# Changing a minibinder against a Brassica U-box protein

The target was a U-box domain-containing protein from Brassica, possibly a single domain of it.

Target sequence: MGTETYITVPSFFKCPISLDVMRSPVSLCTGVTYDRASIQRWLDGGNNTCPATMQVLRTKEFIPNLTLQRLIKAWSDSVGRYAAASPPPDPTLKEVNESLRRLSLEKDDC

Starting binder sequence: SASMEEVKIELDDGKTEKIFLFSFGGKTMIFPFLFDDDEEDDEEFIEAIKKIAVLAFKEFLRNNFGDEFEELLQ

Folding the sequences together gives this model.
Amino acid sequence: MGTETYITVPSFFKCPISLDVMRSPVSLCTGVTYDRASIQRWLDGGNNTCPATMQVLRTKEFIPNLTLQRLIKAWSDSVGRYAAASPPPDPTLKEVNESLRRLSLEKDDC
Amino acid sequence: SASMEEVKIELDDGKTEKIFLFSFGGKTMIFPFLFDDDEEDDEEFIEAIKKIAVLAFKEFLRNNFGDEFEELLQ
């Protein structure tokens, strides 16, 4: 009766820069994954470091993390369907819905 | 005591959704995944989903109960 139910956004789905769910996860040579737009902006600003580790980057190339992208998509599709059926007053659910709206607005046919 | 339940839900279009329910201390975390029946059964992807669900639950416990509860999943 007093059990609280939550859907949470795992931090490893969130970009360390934007703190939002990644739309296009890419990995740096340091092993840290970011949303492509956020890390590109960081590098274009003249920075040559990995923000999470503060290490100087040997290369500014980043590799798409397609497995993580697939995981995030499967999760967000499920959460969106479940959230439509769940009670709306859960604050954690609001965070998930907001993140999913951003993903929907940025939809791509990949 | 921490617990995990797996619940399957069959949807109108023939897809199956799995929901992992993790409970501890009167709180329940839901970790849902929707599988497309047109895709191959990919054991490695399924295992990745389960590992991610466990990691999300550890994070949930840390956020709500502190680092000491992370060890309860070992």

All structures and outcomes here are a model's predictions, plausible but never checked by measurement.

## Variant 1: L11F, F33L, E39T and D42Q

With L11F, F33L, E39T and D42Q, affinity was predicted to fall below that of the starting design, which remained the reference. The binder's Leu11 had rested against target Arg81, and its Phe33 against target Ala74 and Trp75. Its Glu39 and Asp42 had formed salt bridges with target Arg70, which neutral replacements cannot do. Lost charge may have mattered, but the variant could not be placed reliably on the target.

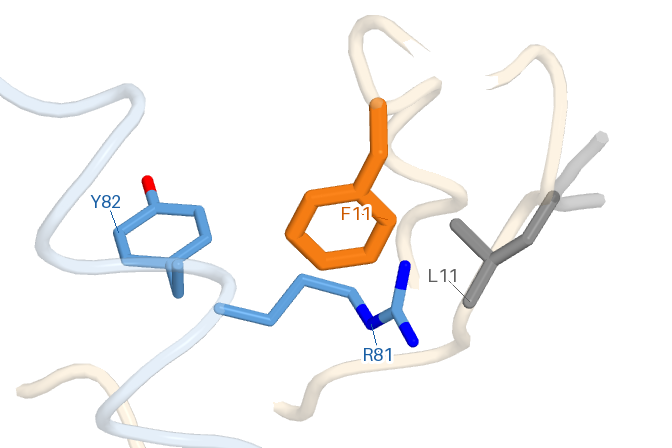
L11F overlaid on the reference pose near target Arg81 and Tyr82, with the old side chain gray, the new one orange and target residues blue. Dashes in these pictures mark polar contacts in a single prediction; some don't hold up in repeat predictions, and the text doesn't count them.

## Variant 2: A56N

The predicted effect of A56N was that binding became neither stronger nor weaker. In the binder's second helix, Asn56 kept alanine's contact with target Pro10 and added hydrogen bonds to target Thr8, including its backbone. Contacts also appeared elsewhere, yet the reference stayed. New hydrogen bonds may only have repaid the cost of stripping water from the polar groups.

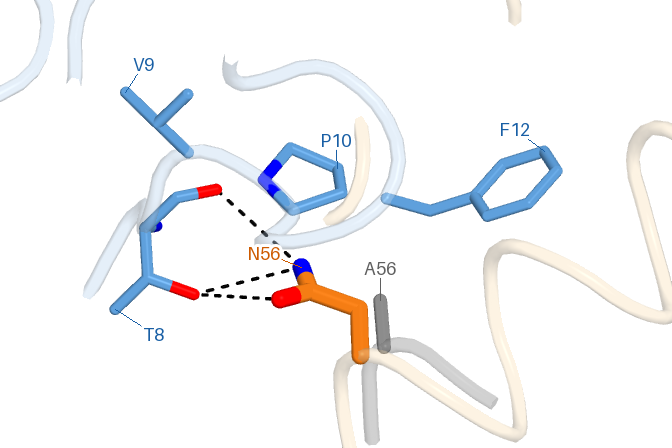
A56N beside target Thr8, Val9, Pro10 and Phe12.

## Variant 3: L55R and F60V

In modelled binding, L55R and F60V made the binder inferior to the reference. On its second helix, Leu55 had lain against target Phe12 and Phe60 against target Tyr6. No dependable complex emerged, but a charged arginine and a small valine plausibly covered those rings less well.

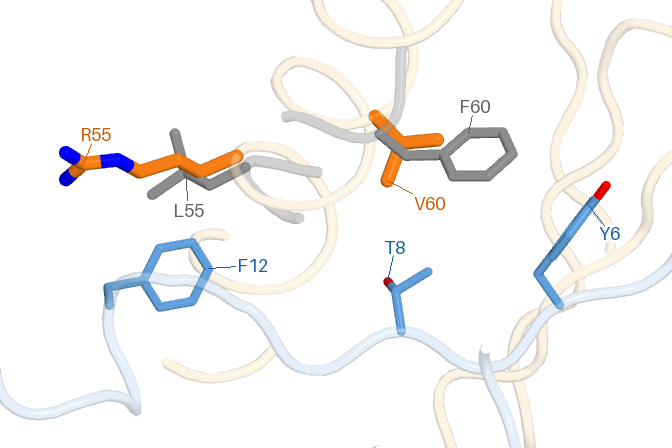
L55R and F60V overlaid on the reference pose near target Tyr6, Thr8 and Phe12.

## Variant 4: L11D, F31K, P32M and L55K

After L11D, F31K, P32M and L55K, affinity was expected to decrease. On the binder's third strand, Phe31 had contacted target Pro10 and Trp75, and Pro32 had met target Ser78 and Val79. The leucines had touched target Arg81 and Phe12. Putting charges into nonpolar contacts was a likely cost, although the new arrangement was uncertain.

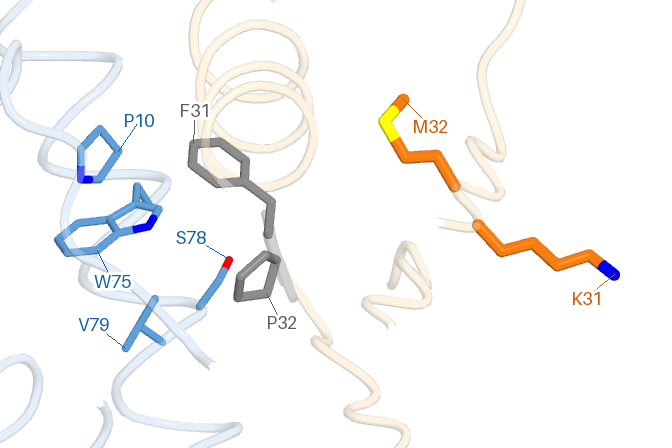
F31K and P32M overlaid on the reference pose near target Pro10, Trp75, Ser78 and Val79.

## Variant 5: T28V, D42N, F45Y and E59K

The computed effect of T28V, D42N, F45Y and E59K was weaker binding. Binder Thr28 had paired its backbone with target Glu4 and Tyr6, while binder Phe45 had leaned on target Arg70 and Leu71. D42N removed a charge facing target Arg70, and E59K replaced a hydrogen-bond partner of target Ser11. Without a trustworthy structure, these possible costs could not be separated.

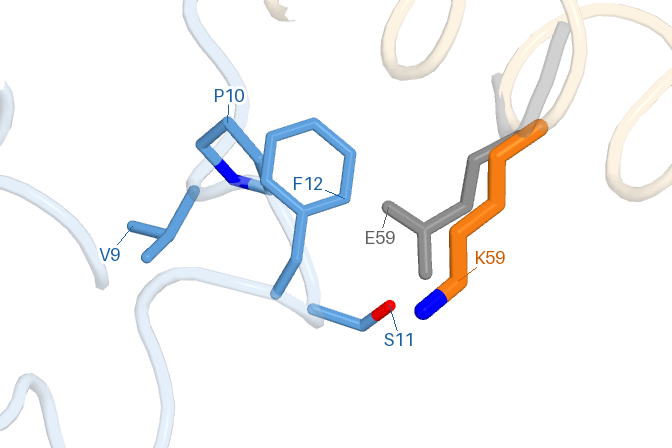
E59K overlaid on the reference pose near target Pro10, Ser11 and Phe12.

## Variant 6: A56K

For binding the target, A56K was predicted to leave the binder inferior to the reference. Binder Ala56 had sat against target Pro10. Lysine is much longer and charged, and this version of the binder may not have accommodated it, but the model gave no reliable contacts to explain the loss.

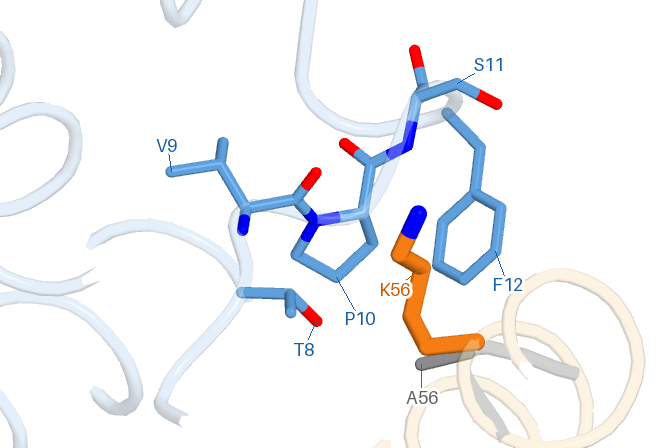
A56K overlaid on the reference pose near target Thr8, Pro10 and Phe12.

## Variant 7: D13E, F45L, I52W and L55H

With D13E, F45L, I52W and L55H, predicted affinity decreased. Binder Asp13 had only grazed target Arg81, whereas binder Phe45 had contacted target Arg70 and Leu71. The binder's Ile52 and Leu55 had together covered target Phe12 and Phe13. Tryptophan may have crowded that patch and histidine made its cover more polar, though the variant's placement was unresolved.

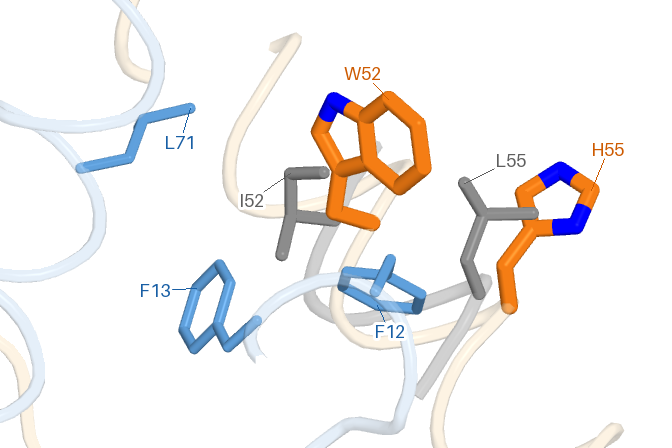
I52W and L55H overlaid on the reference pose near target Phe12, Phe13 and Leu71.

## Variant 8: L11V, G26L, A56Y and F60W

The expected result of L11V, G26L, A56Y and F60W was that binding weakened. Gly26, in a binder loop, had shared a backbone hydrogen bond with target Glu4, and leucine allows fewer backbone shapes. The other changes shortened the side chain at target Arg81 and added bulk at target Pro10 and Tyr6. Poor fit was possible, but no convincing complex was available to show it.

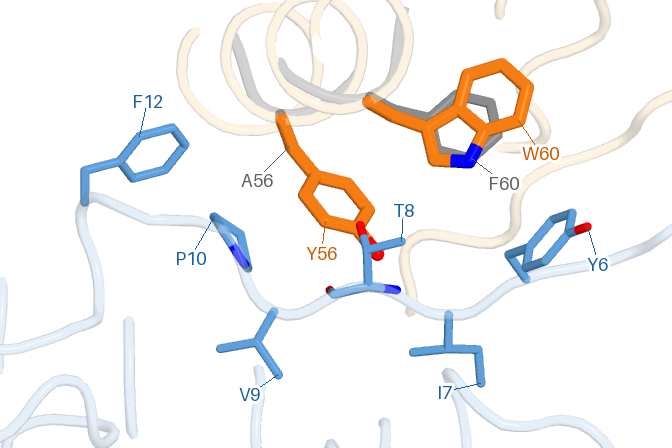
A56Y and F60W overlaid on the reference pose near target Tyr6, Thr8, Pro10 and Phe12.

## Variant 9: F60V

On its own, F60V put the binder behind the reference in predicted binding. Valine lacks the reach and flat face that binder Phe60 had offered target Tyr6. Its own contacts were uncertain, but the result suggested that this change could also have contributed to the decline in variant 3.

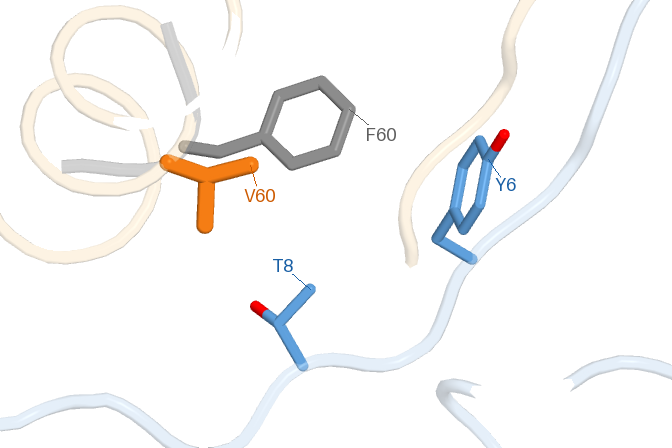
F60V overlaid on the reference pose near target Tyr6 and Thr8.

## Variant 10: M29E

With M29E, affinity was predicted to increase. On the binder's third strand, Met29 had only brushed target Tyr6 and Thr8, and Glu29 likewise just grazed Thr8, so local contacts did not explain the gain.

The binder shifted as a whole. Its Glu17 gained a salt bridge with target Arg81, its Asp12 met target Ala85 and its Pro32 reached target Ile7. Meanwhile, its Gly26 and Lys27 lost their links to target Glu4, and Lys27 left target Tyr6. This variant became the reference.

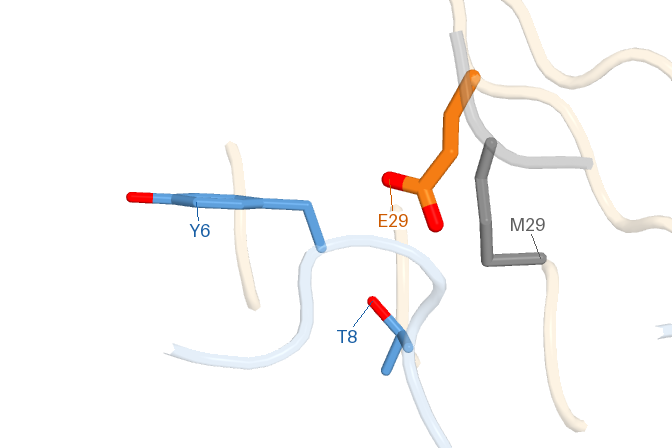
M29E beside target Tyr6 and Thr8.

## Variant 11: E17Q and P32Y

The modelled effect of E17Q and P32Y was much weaker binding. Glutamine could not keep the salt bridge from binder Glu17 to target Arg81, and tyrosine needed far more room than binder Pro32 had occupied against target Ile7 and Tyr82. Either could have hurt, and no bound arrangement was predicted with confidence.

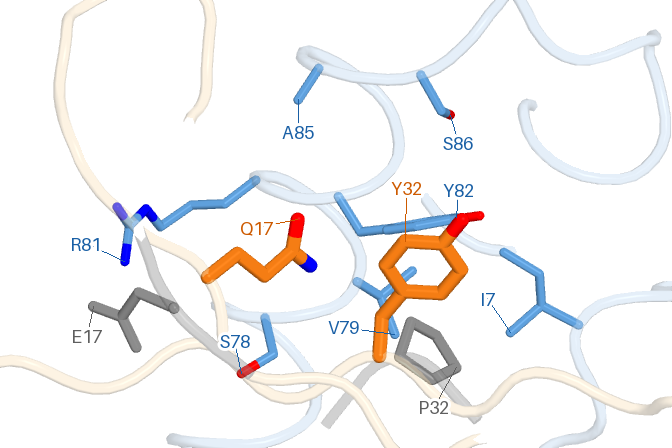
E17Q and P32Y overlaid on the reference pose near target Ile7, Ser78, Arg81 and Tyr82.

## Variant 12: L11F and F45Q

In predicted binding, L11F and F45Q made the binder far inferior to the reference. Binder Leu11 had contacted target Arg81 and Ala85, while binder Phe45 had spanned target Arg70, Leu71 and Ala74. Polar glutamine was probably a poor substitute for that ring. However, the structure was uncertain, and L11F had also appeared in an earlier setback.

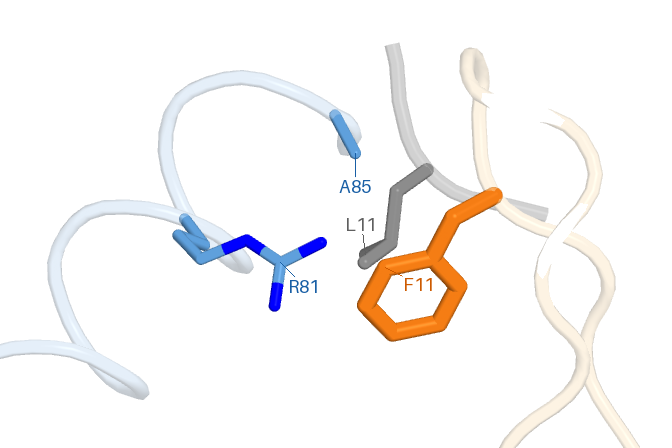
L11F overlaid on the reference pose near target Arg81 and Ala85.

## Variant 13: I19L and A56K

After I19L and A56K, affinity was expected to increase greatly. On the binder's second strand, Leu19 settled against target Tyr82, which isoleucine had scarcely reached. Binder Ala56 had only skimmed target Phe12, but Lys56 lay along target Pro10 and Phe12 and hydrogen-bonded to target Thr8. Lysine suits such a site by combining a nonpolar stem with a polar tip. Binder Glu29 also gained a hydrogen bond to the backbone of target Thr8.

A56K alone had fared worse in variant 6, so its value may have depended on Glu29 and the shifted pose, or Leu19 may have supplied the gain. Both changes entered the reference.

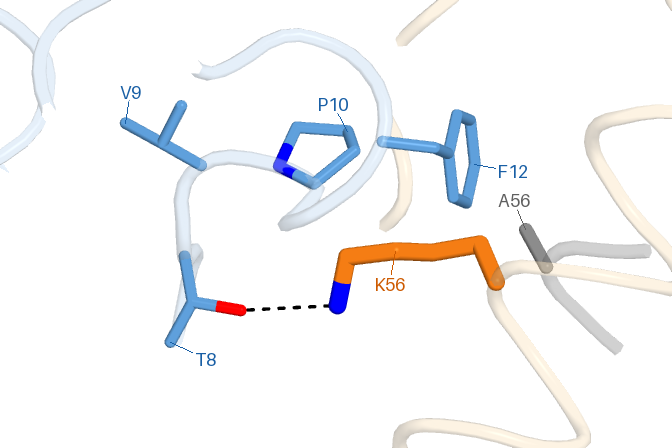
A56K beside target Thr8, Val9, Pro10 and Phe12.

## Variant 14: E10K and I52S

The predicted consequence of E10K and I52S was that binding became far weaker. Binder Glu10 had hardly touched target Ala85, whereas binder Ile52 had nestled among target Phe12, Phe13 and Leu71. Small, polar serine may have left that hydrophobic patch unfilled, though the charge reversal could not be excluded and the model settled on no clear complex.

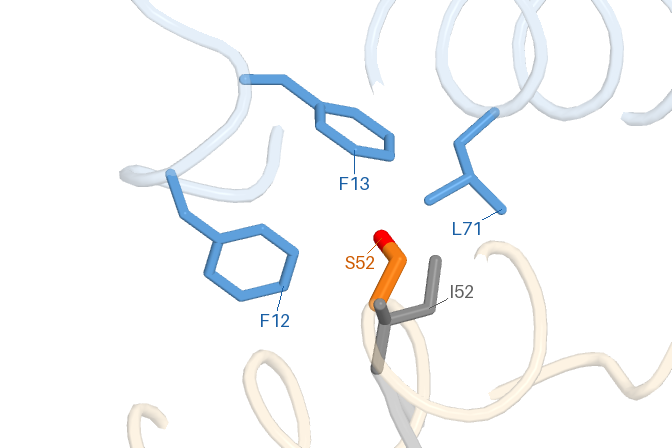
I52S overlaid on the reference pose near target Phe12, Phe13 and Leu71.

## Variant 15: D12K, E29D, I30L and K56A

In computed binding, D12K, E29D, I30L and K56A left the binder far behind the reference. Its shorter Asp29 and Ala56 both lost hydrogen bonding to target Thr8. Binder Leu30 kept isoleucine's contact with target Tyr82 but not with target Thr5 or Ile7, and binder positions 28 and 30 lost their backbone pairing with target Tyr6.

Binder Lys12 gained a hydrogen bond to the backbone of target Ala84, and binder Asp13 a salt bridge with target Arg81. These loop contacts apparently could not offset the losses along the strand.

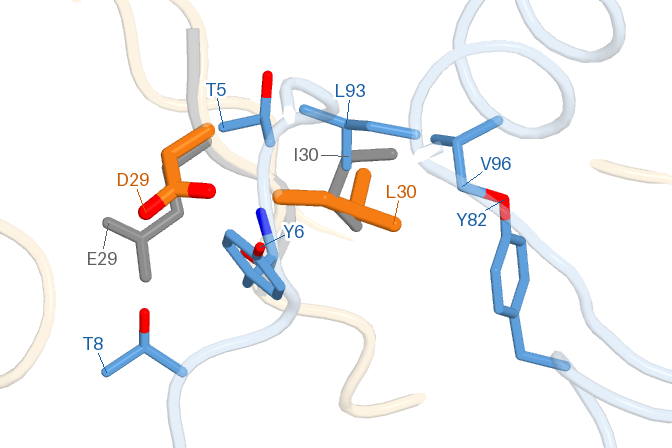
I30L and E29D near target Thr5, Tyr6, Thr8 and Tyr82, with the old binder overlaid on the new pose.

## Variant 16: A2P, V7K, I9R and I52T

With A2P, V7K, I9R and I52T, predicted affinity increased. Binder positions 2 and 7 had no lasting target contact before or after, and Arg9 gave up isoleucine's contact with target Tyr82. Binder Thr52 still met target Phe12 and Phe13, though no longer Leu71. Unlike serine, threonine retains a branch and a methyl group, which may have made it tolerable.

The salt bridge to target Arg81 passed from binder Glu17 to Asp13. These contacts did not clearly explain the improvement, and all four changes were carried into the reference.

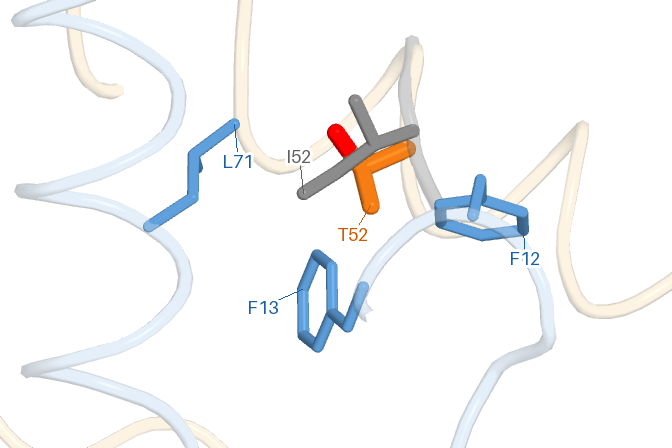
I52T near target Phe12, Phe13 and Leu71, with the old binder overlaid on the new pose.

## Variant 17: E29H, D42E, F45W and E59T

The expected effect of E29H, D42E, F45W and E59T was much weaker binding. The binder's Glu29 and Glu59 had hydrogen-bonded to target Thr8 and Ser11, respectively, and its Asp42 and Phe45 had engaged target Arg70. Losing those glutamates or crowding the arginine could have been responsible, but the new contacts could not be established.

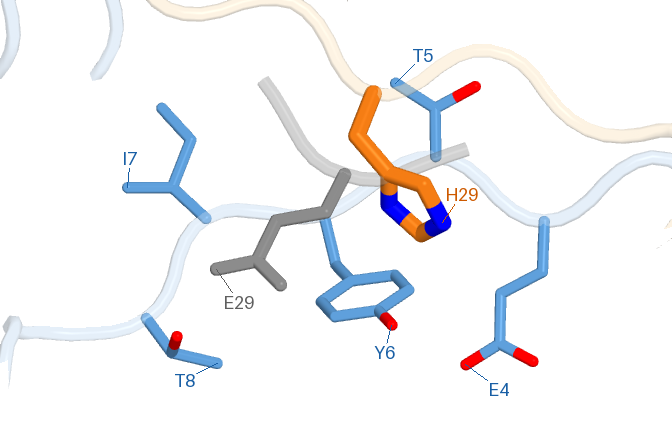
E29H overlaid on the reference pose near target Glu4, Tyr6 and Thr8.

## Variant 18: L21M, L34F, F45T and A48S

For binding the target, L21M, L34F, F45T and A48S were predicted to make the binder far inferior to the reference. Binder Leu21 had made no persistent contact, but binder Leu34 had fitted against target Asp77, Ser78 and Arg81. The binder's Phe45 and Ala48 had met target Arg70 and Leu71, respectively. Added bulk at 34 and polarity at 45 and 48 may have spoiled the fit along this target helix, although the geometry remained uncertain.

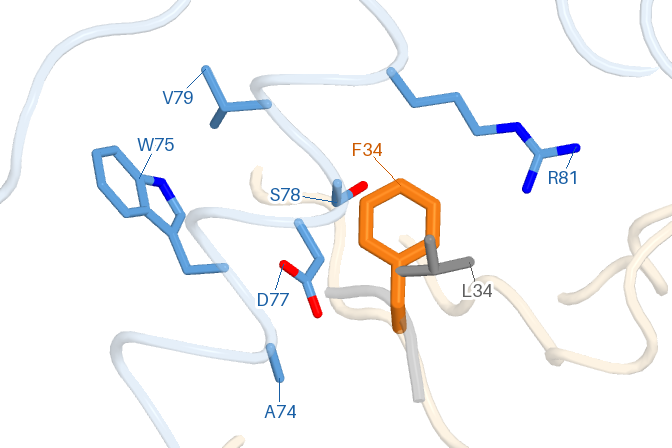
L34F overlaid on the reference pose near target Ala74, Asp77, Ser78 and Arg81.

## The final design

Variant 16 was the best overall, with predicted binding far better than at the start. It carried A2P, V7K, I9R, I19L, M29E, I52T and A56K.

Final binder sequence: SPSMEEKKRELDDGKTEKLFLFSFGGKTEIFPFLFDDDEEDDEEFIEAIKKTAVLKFKEFLRNNFGDEFEELLQ

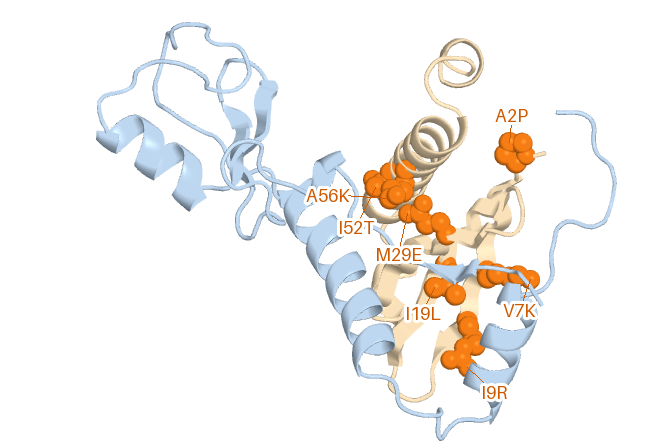
The final complex, with the target pale blue, the binder pale orange and side chains that differ from the start as orange spheres.

## What this target wants from a binder

The predictions favored a binder strand whose Thr28 and Ile30 paired with the target backbone at Glu4 and Tyr6. The binder's nonpolar Phe31, Pro32, Phe33 and Leu34 then covered the target helix around Trp75 and Ser78, and its Leu19 met target Tyr82. On the binder's second helix, they favored nonpolar surface at 48, 52 and 55, facing target Leu71, Phe12 and Phe13, with threonine tolerated at 52.

Around this core, the preferred design used long polar side chains, with binder Glu29 and Lys56 reaching target Thr8 and binder Glu59 reaching target Ser11. Lys56 was favored only alongside Glu29 and Leu19. Acidic binder residues at 39 and 42 faced target Arg70, and one at 13 or 17 faced target Arg81.

The predictions argued against valine in place of binder Phe60. Less certainly, because the changes came in groups, they disfavored disturbing the strand pairing, replacing binder Phe45, putting charges at 31 or 55, enlarging 32, 34 or 52, and neutralizing the acids that faced the target's arginines.